The target was an ECF-subfamily RNA polymerase sigma-70 factor from Pedobacter: MRSPTLLNERELLLLLKQGDDDAFEEIYHLYSHRLYSNLLKLVKSDDLAMDLLQDLYIKLWNNRSSIDVDKSIRSYLFSIAKNLAIDFFRRAARESNLQNHLITVGTELYNHVDDVLFHKETAVVLNKAIMALPPQQQKIFNLCKIEGRSYQEVALILGISPATVGNQLVKALRSVRAVMMNSQDALIIIVSLILTRGIK

The starting binder was a nanobody, numbered sequentially along its chain: QVQLVESGGGLVQAGGSLRLSCAASGSFGRPWGMGWYRQAPGKQRELVATIDRRRSTYYADSVKGRFTISRDNAKNTVYLQMNSLKPEDTAVYYCRHLILYDGDLVIYWGQGTQVTVSS

Predicted complex (target, then binder):
């Protein structure tokens, strides 16, 4: 017995594959707000988030004949969103007027360190970036971000002020961010983590 | 061939109002999504508002509460009611439609209409 949710999604995908406008509009209404919100978290620009969302739906519609109706619609939309976001950040890495948007991805790296370390490929890149830090910054990064200790706790452990912990952590994060943003594999995984958390 | 024709721009004092409209002409397209973008001199284009066929809307934070987007599906026309205008709203305003044309969804842009808000 198929679940009611799977049956409804499969029927929508079948209709979309056949060029049904109302099925396309229903899929848009079900997912557009969440996809927009997730893209906005990623690019921090209403203009860019709407451009990416509209490019997503253009790709969905124009490639509808190739849809696998037995896969979840959420997974399919996520795949398109991921590829569009990766292409955007590759362009941003080459274009100086877009480089401010790379800072946003680095901030999400800081907030999701545990998830990054769970993935083997990104853990290698992250560990290389940490190992390149000055020894004091390595200790501070590990205690604050890996072990989750407060600045006060880290200050006591290392025999330095909480202000010094904060200043050194900012420098360490800036250095780690630069290494992670220059790795295409790390970028793909970070974008995937951000988009996956928002799609739920 | 689809053409987008904007109207309603002009010069207005701060605090004033304007209503922009943009009609899609041509025998082939069904507008799926409609929207307004703007570009001030020396700045990048930015989103103002969008509206879909079910009249679900998105607004940029800078215009929320002041601007209202609407559409007339029978006339394939999108409107932007701009109230409480500020000098920073000065820009060329472009309509953008996502149109179903010959089986594909295609983006069309208008030529733009100038909005100037004097202090």
């Amino acid at each position: 017995m198929r679940s009611p949710t799977l049956l409804n999604e499969r029927e929508l995908l079948l209709l979309l594959k056949q060029g049904d406008d109302d099925a396309f509009e229903e899929i848009y209404h079900l997912y557009s707000h969440r996809l927009y919100s997730n893209l906005l978290k990623l690019v921090k620009s209403d203009d860019l988030a709407m451009d990416l969302l509209q490019d997503l739906y253009i790709k969905l519609w124009n490639n509808r004949s190739s849809i696998d109706v037995d896969k979840s619609i959420r997974s399919y939309l996520f795949s398109i969103a991921k590829n569009l976001a990766i292409d955007f950040f590759r362009r941003a890495a080459r274009e100086s007027n877009l480089q401010n948007h790379l800072i946003t991805v680095g901030t999400e790296l800081y907030n999701h360190v545990d998830d990054v370390l769970f993935h083997k490929e990104t853990a290698v890149v992250l560990n290389k970036a940490i190992m390149a830090l000055p020894p004091q910054q390595q200790k501070i990064f590990n205690l604050c971000k890996i072990e989750g200790r407060s600045y006060q706790e880290v200050a006591l452990i290392l025999g330095i002020s909480p202000a010094t912990v904060g200043n050194q952590l900012v420098k360490a994060l800036r250095s780690v961010r630069a290494v992670m943003m220059n790795s295409q594999d790390a970028l793909i995984i970070i974008v995937s983590l951000i988009l996956t958390r928002g799609i739920k | 061939q689809v053409q987008l024709v904007e109207s309603g721009g002009g010069l207005v004092q701060a605090g004033g109002s304007l209503r922009l409209s943009c009609a899609a002409s041509g025998s082939f397209g069904r507008p799926w999504g409609m929207g307004w973008y703007r570009q001030a001199p020396g700045k990048q284009r930015e989103l103002v508002a969008t509206i879909d066929r079910r009249r679900s809307t998105y607004y940029a934070d800078s215009v929320k509460g002041r601007f209202t987007i609407s559409r007339d599906n029978a006339k394939n026309t999108v409107y932007l009611q701009m109230n409480s205008l500020k000098p920073e709203d000065t820009a060329v305003y472009y309509c953008r439609h996502l149109i179903l044309y010959d089986g594909d969804l295609v983006i069309y842009w208008g030529q733009g209409t100038q909005v100037t808000v004097s202090s």

Every structure and binding outcome here came from computation, and nothing was measured.

The p.Arg54Lys + p.Leu105Asn variant was predicted to associate far less readily than the starting design. In the binder, CDR2 Arg54 had formed salt bridges with target Glu25 and Glu26, while CDR3 Leu105 lay against target Phe24, Ile58 and Trp61. Polar asparagine probably suited that hydrophobic patch poorly, but no reliable pose emerged to confirm this.

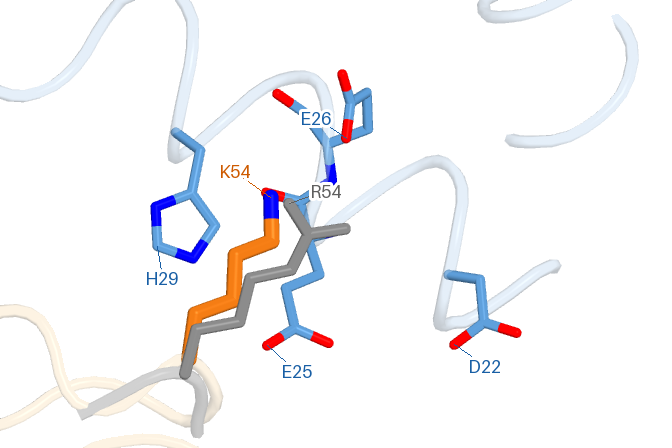
p.Arg54Lys overlaid on the earlier pose near target Glu25, Glu26 and His29, with the old side chain gray, the new one orange and target residues blue. In every panel, a dashed line is a polar contact in that particular model; only those that persist from model to model count as bonds in the text.

After p.Asp52Thr + p.Arg54Gly + p.Tyr58Glu, the binder's modelled hold was far looser than the starting design's, and its placement was uncertain. These CDR2 mutations removed the arginine's charge and put an acid where a ring had met target Tyr36 and Met50, both plausible costs.

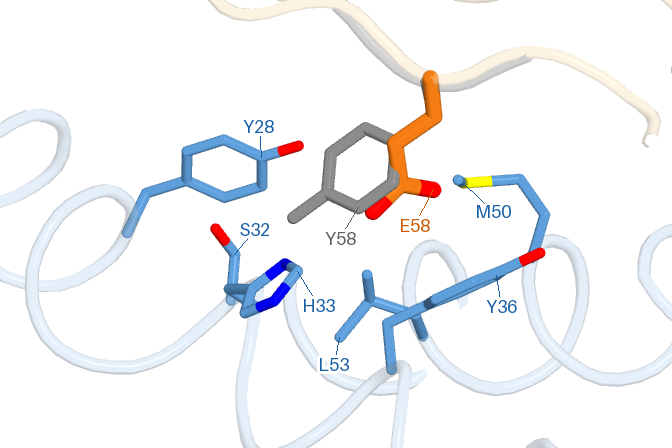
p.Tyr58Glu overlaid on the earlier pose near target Ser32, Tyr36 and Met50.

Binding was next computed for p.Arg54Lys + p.Asp104Glu + p.Leu105Arg, and the result was a large loss. No dependable complex formed. Lysine preserved the charge at binder position 54, but arginine at 105 would have brought a charge into the hydrophobic patch.

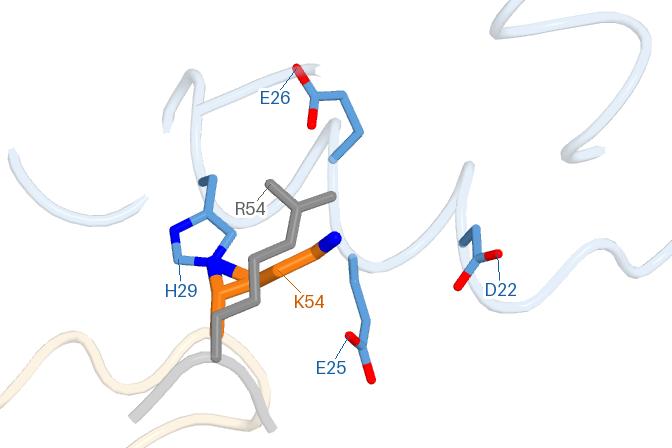
p.Arg54Lys with target Asp22, Glu25, Glu26 and His29.

For p.Trp32Phe + p.Asp104Glu, the predicted outcome was a gain of affinity. The smaller CDR1 ring still met target Phe24 and Tyr28 and now touched Glu25, while binder Arg30 gained salt bridges to target Asp22 and Glu25. Binder Glu104 gave up the contact with target Asn62. CDR1 may have fitted better, though neither mutation was tested alone. Both were carried forward.

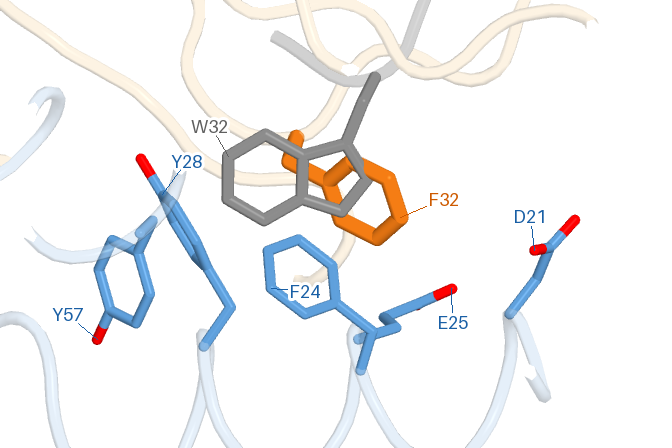
p.Trp32Phe with target Phe24, Glu25 and Tyr28.

Predicted binding by p.Phe32Ser + p.Arg54Lys + p.Arg96Pro trailed far behind the best design so far, with no trustworthy pose. Serine removed the CDR1 ring, and proline could replace neither the salt bridge from CDR3 Arg96 to target Asp51 nor its hydrogen bond to target Gln54.

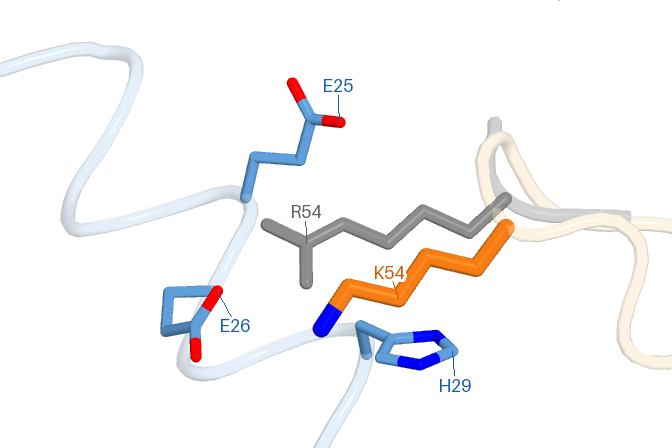
p.Arg54Lys overlaid on the earlier pose near target Glu25, Glu26 and His29.

The p.Tyr58Phe + p.Leu100Arg variant was expected to associate about as readily as the best design so far. Binder Phe58 added target Ser32, His33 and Met50 to its Tyr36 contact, and CDR3 Arg100 paired with target Asp21. Losses elsewhere, including the bridge from binder Arg54 to target Glu25, may have offset this. Neither mutation was kept.

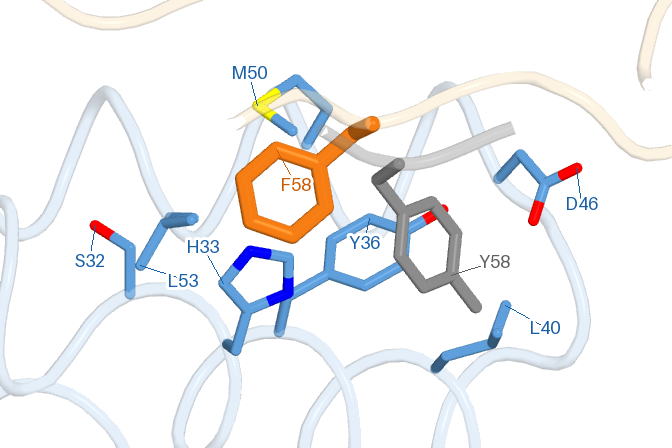
p.Tyr58Phe with target Ser32, His33, Tyr36 and Met50.

After p.Arg53Leu + p.Arg96Gly + p.Gly103Tyr, the binder was predicted to hold on far more loosely. The pose shifted, and none of the new residues made a stable contact. Gone were the arginines' salt bridges to target Glu25 and Asp51, along with the backbone hydrogen bond from CDR3 Gly103 to target Trp61.

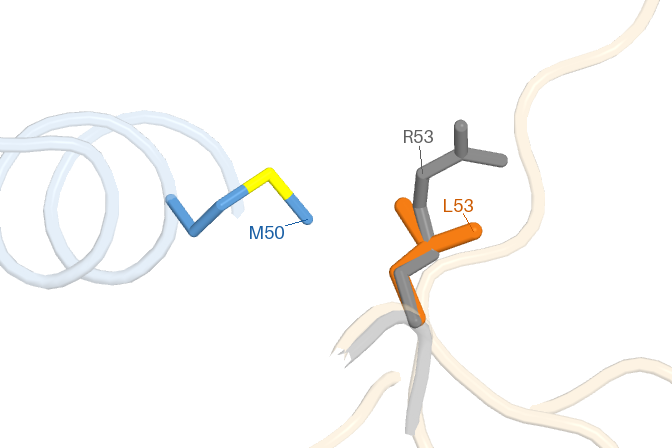
p.Arg53Leu with target Met50, the old binder overlaid on the new pose.

Modelling p.Asp52Gln + p.Arg54Ser + p.Tyr58Ile gave a large loss relative to the best design so far. Binder Gln52 stayed against target Tyr28 but lost the hydrogen bond to His29, and binder Ile58 met target His33 and Tyr36. Binder Ser54 hydrogen-bonded to target His29, probably a poor exchange for the salt bridges to Glu25 and Glu26.

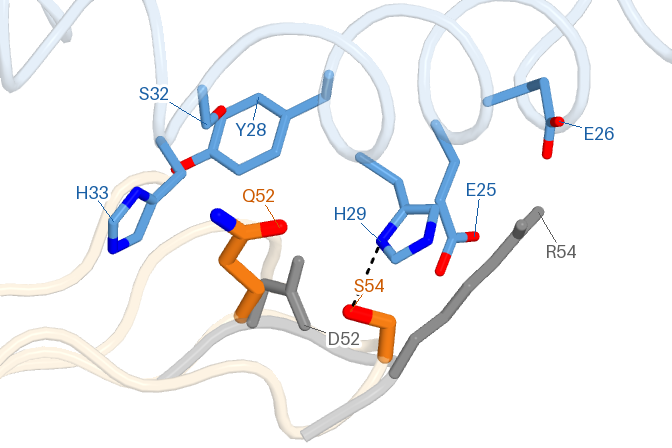
p.Arg54Ser and p.Asp52Gln with target Glu25, Glu26, Tyr28 and His29.

For p.Phe32Ile + p.Asp52Ser + p.Leu105Phe, the prediction was a steep loss of affinity, and the binding mode was unresolved. The binder's Phe32 and Leu105 had both touched target Phe24. Their replacements were also hydrophobic, so shape may have mattered, as may the loss of Asp52.

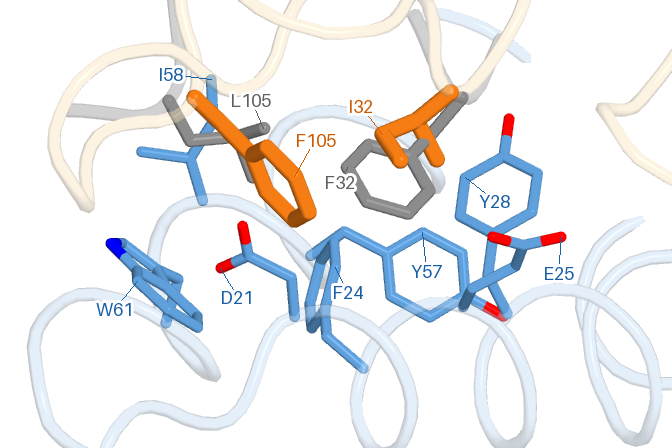
p.Leu105Phe and p.Phe32Ile overlaid on the earlier pose near target Phe24, Tyr28, Ile58 and Trp61.

Computed binding by p.Pro31Ile + p.Tyr58Phe + p.Leu105Val surpassed the best design so far. Binder Phe58 again spread across target Ser32, His33, Tyr36 and Met50, and its neighbour Thr57 gained a backbone hydrogen bond to His33. Binder Val105 retained target Phe24, Ile58 and Trp61 but not Tyr57. CDR1 Ile31, like the proline, made no lasting contact. All three were carried forward, their individual contributions unknown.

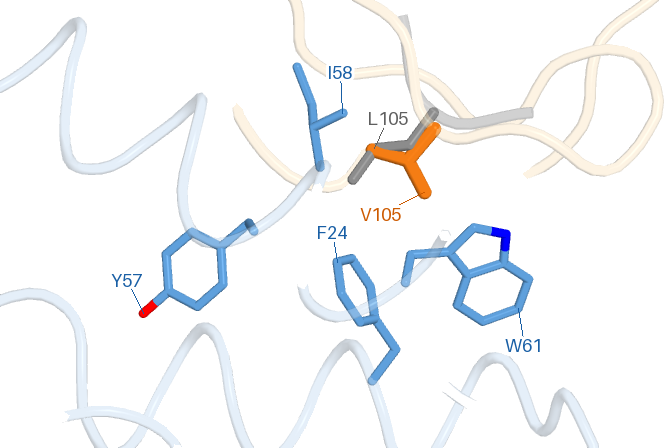
p.Leu105Val with target Phe24, Tyr57, Ile58 and Trp61.

The p.Gly33Ser + p.Arg96Tyr variant was predicted to associate less readily than this new best design. CDR1 Ser33 hydrogen-bonded to target Tyr28, but binder Phe32 lost contact with that ring. Binder Tyr96 kept the hydrogen bond to target Gln54 but, being neutral, lost the salt bridge to Asp51, a likely cost.

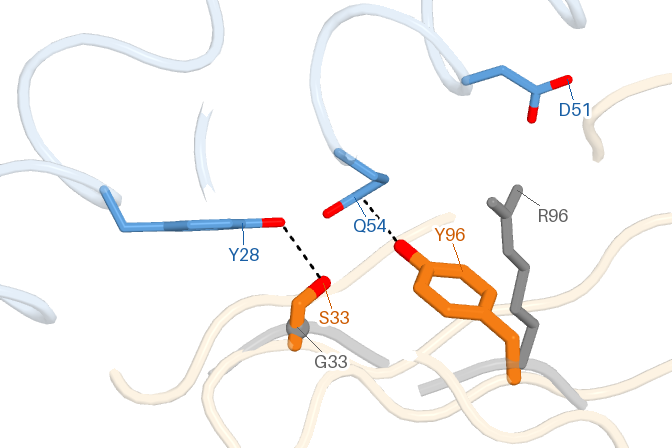
p.Arg96Tyr and p.Gly33Ser with target Tyr28, Asp51 and Gln54.

After p.Phe58Asn + p.Leu98Tyr + p.Ile107Ser, the modelled grip was far looser, and the binder could not be placed reliably. CDR3 Leu98 and Ile107 had both rested on target Ile58. All three replacements were more polar, which probably undermined hydrophobic packing.

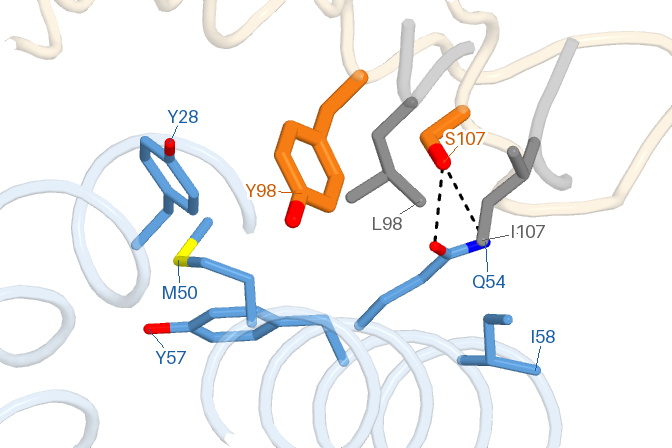
p.Leu98Tyr and p.Ile107Ser with target Tyr28, Gln54 and Ile58.

Binding was computed for p.Leu100Arg + p.Glu104Lys + p.Val105Leu, and the result was parity with the best design so far. Binder Arg100 again paired with target Asp21, while Leu105 covered the same patch as valine. Binder position 104 only grazed target Trp61 and Asn62 with either charge, which may explain its tolerance. None was kept.

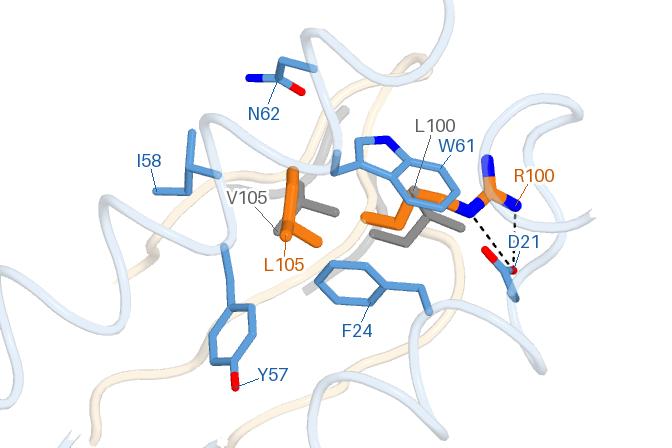
p.Val105Leu and p.Leu100Arg with target Asp21, Phe24, Ile58 and Trp61.

For p.Phe58Asn + p.Leu98Ile, the predicted outcome was a loss of affinity. Binder Asn58 only brushed target His33 and Tyr36, where the ring had packed broadly. Binder Ile98 retained target Tyr28 but lost Ile58, suggesting that the side chain's branching mattered.

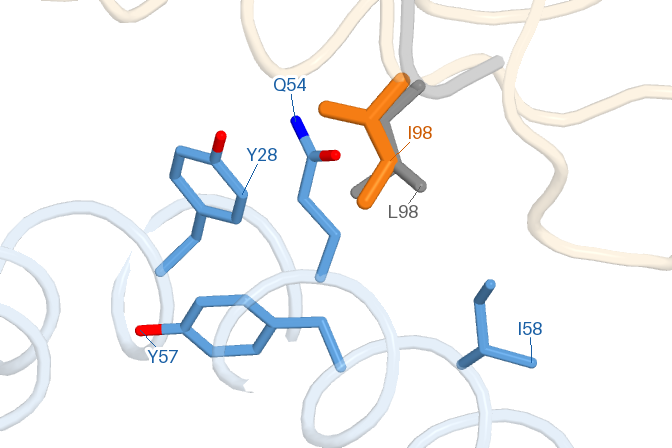
p.Leu98Ile with target Tyr28 and Ile58.

Predicted binding by p.Arg30Asn + p.Arg54Leu trailed the best design so far. Binder Asn30 scarcely reached target Asp21, and binder Leu54 kept only target His29. The salt bridges these positions had made to target Asp22, Glu25 and Glu26 vanished, suggesting that this acidic stretch favored positive partners.

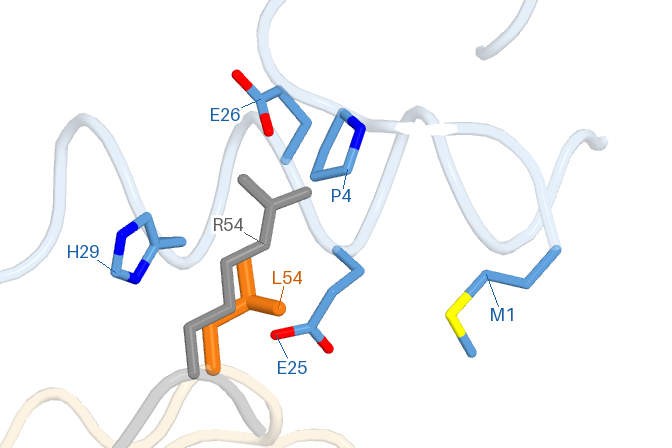
p.Arg54Leu with target Glu25, Glu26 and His29.

The p.Arg30Lys + p.Ser56Arg + p.Arg96Gln variant was expected to associate far less readily, and no convincing pose was found. Lys30 conserved the binder's charge there, but Gln96 removed the partner of target Asp51. Arg56 replaced a small CDR2 serine that had hydrogen-bonded to target His33, possibly crowding it.

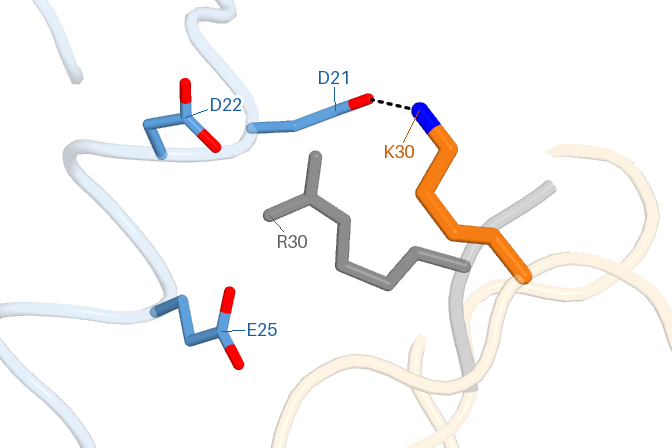
p.Arg30Lys with target Asp21, Asp22 and Glu25.

After p.Gly103Ala + p.Val105Trp + p.Ile107Thr, the binder's predicted hold was much looser. Its Ala103 lost the backbone hydrogen bond to target Trp61, and its Thr107 lost target Ile58. Binder Trp105 met only target Phe24, perhaps being too bulky for the space valine had filled.

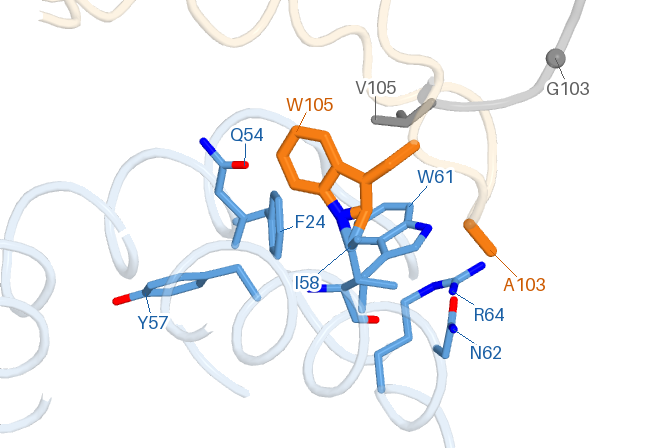
p.Val105Trp and p.Gly103Ala with target Phe24, Ile58 and Trp61, the old binder overlaid on the new pose.

Modelling p.Phe32Arg + p.Leu98Phe + p.Gly103Asp gave a large loss. Binder Arg32 formed salt bridges to target Asp21 and Glu25, Asp103 paired with target Arg64, and Phe98 additionally reached target Gln54 and Tyr57. These gains did not explain the result. Possible costs were the lost packing of position 32 on target Phe24 and Tyr28, and binder Arg30's lost bridge to Glu25.

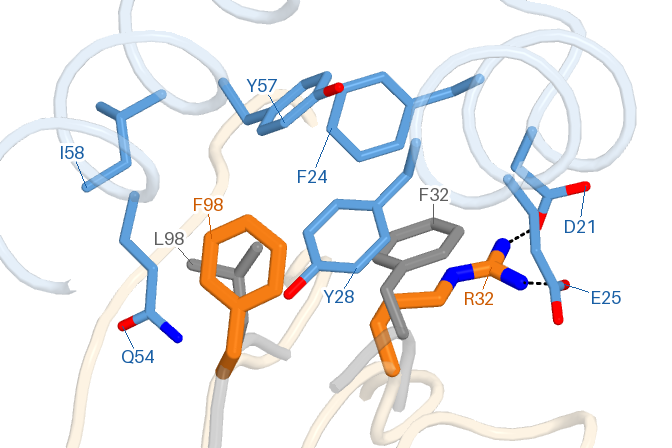
p.Phe32Arg and p.Leu98Phe with target Asp21, Phe24, Glu25, Tyr28 and Ile58.

The best design overall carried p.Pro31Ile + p.Trp32Phe + p.Tyr58Phe + p.Asp104Glu + p.Leu105Val and was predicted to bind far better than the start, with a confidently modelled interface: QVQLVESGGGLVQAGGSLRLSCAASGSFGRIFGMGWYRQAPGKQRELVATIDRRRSTFYADSVKGRFTISRDNAKNTVYLQMNSLKPEDTAVYYCRHLILYDGEVVIYWGQGTQVTVSS

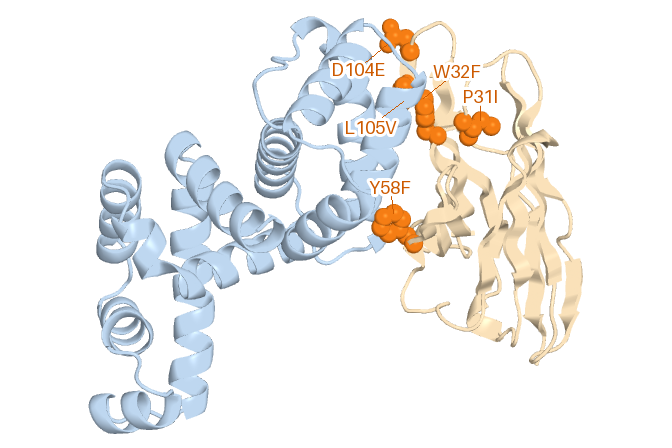
The final complex, with the target pale blue, the binder pale orange and side chains differing from the start as orange spheres.

The predictions favored positive charge facing the acidic residues of the target's helices. Binder Arg30, Arg53 and Arg54 served target Asp22, Glu25 and Glu26, while binder Arg96 and framework Arg45 served target Asp51. Binder Asp52 and Ser56 supplied hydrogen bonds to target His29 and His33.

They also favored closely fitted hydrophobic side chains: phenylalanine at binder position 32 against target Phe24 and Tyr28, and at 58 against target Tyr36 and Met50. Around target Ile58 and Trp61, the preferred binder residues were Leu98, Ile107, valine or leucine at 105, and Gly103 with its backbone hydrogen bond. Binder positions 100 and 104 were more permissive.

Because mutations always came in groups, the cautions were inferences. The predictions disfavored replacing the interface arginines, losing the ring at 32 or 58, and placing polar or bulky residues at 105. Extra salt bridges alone did not guarantee better predicted binding.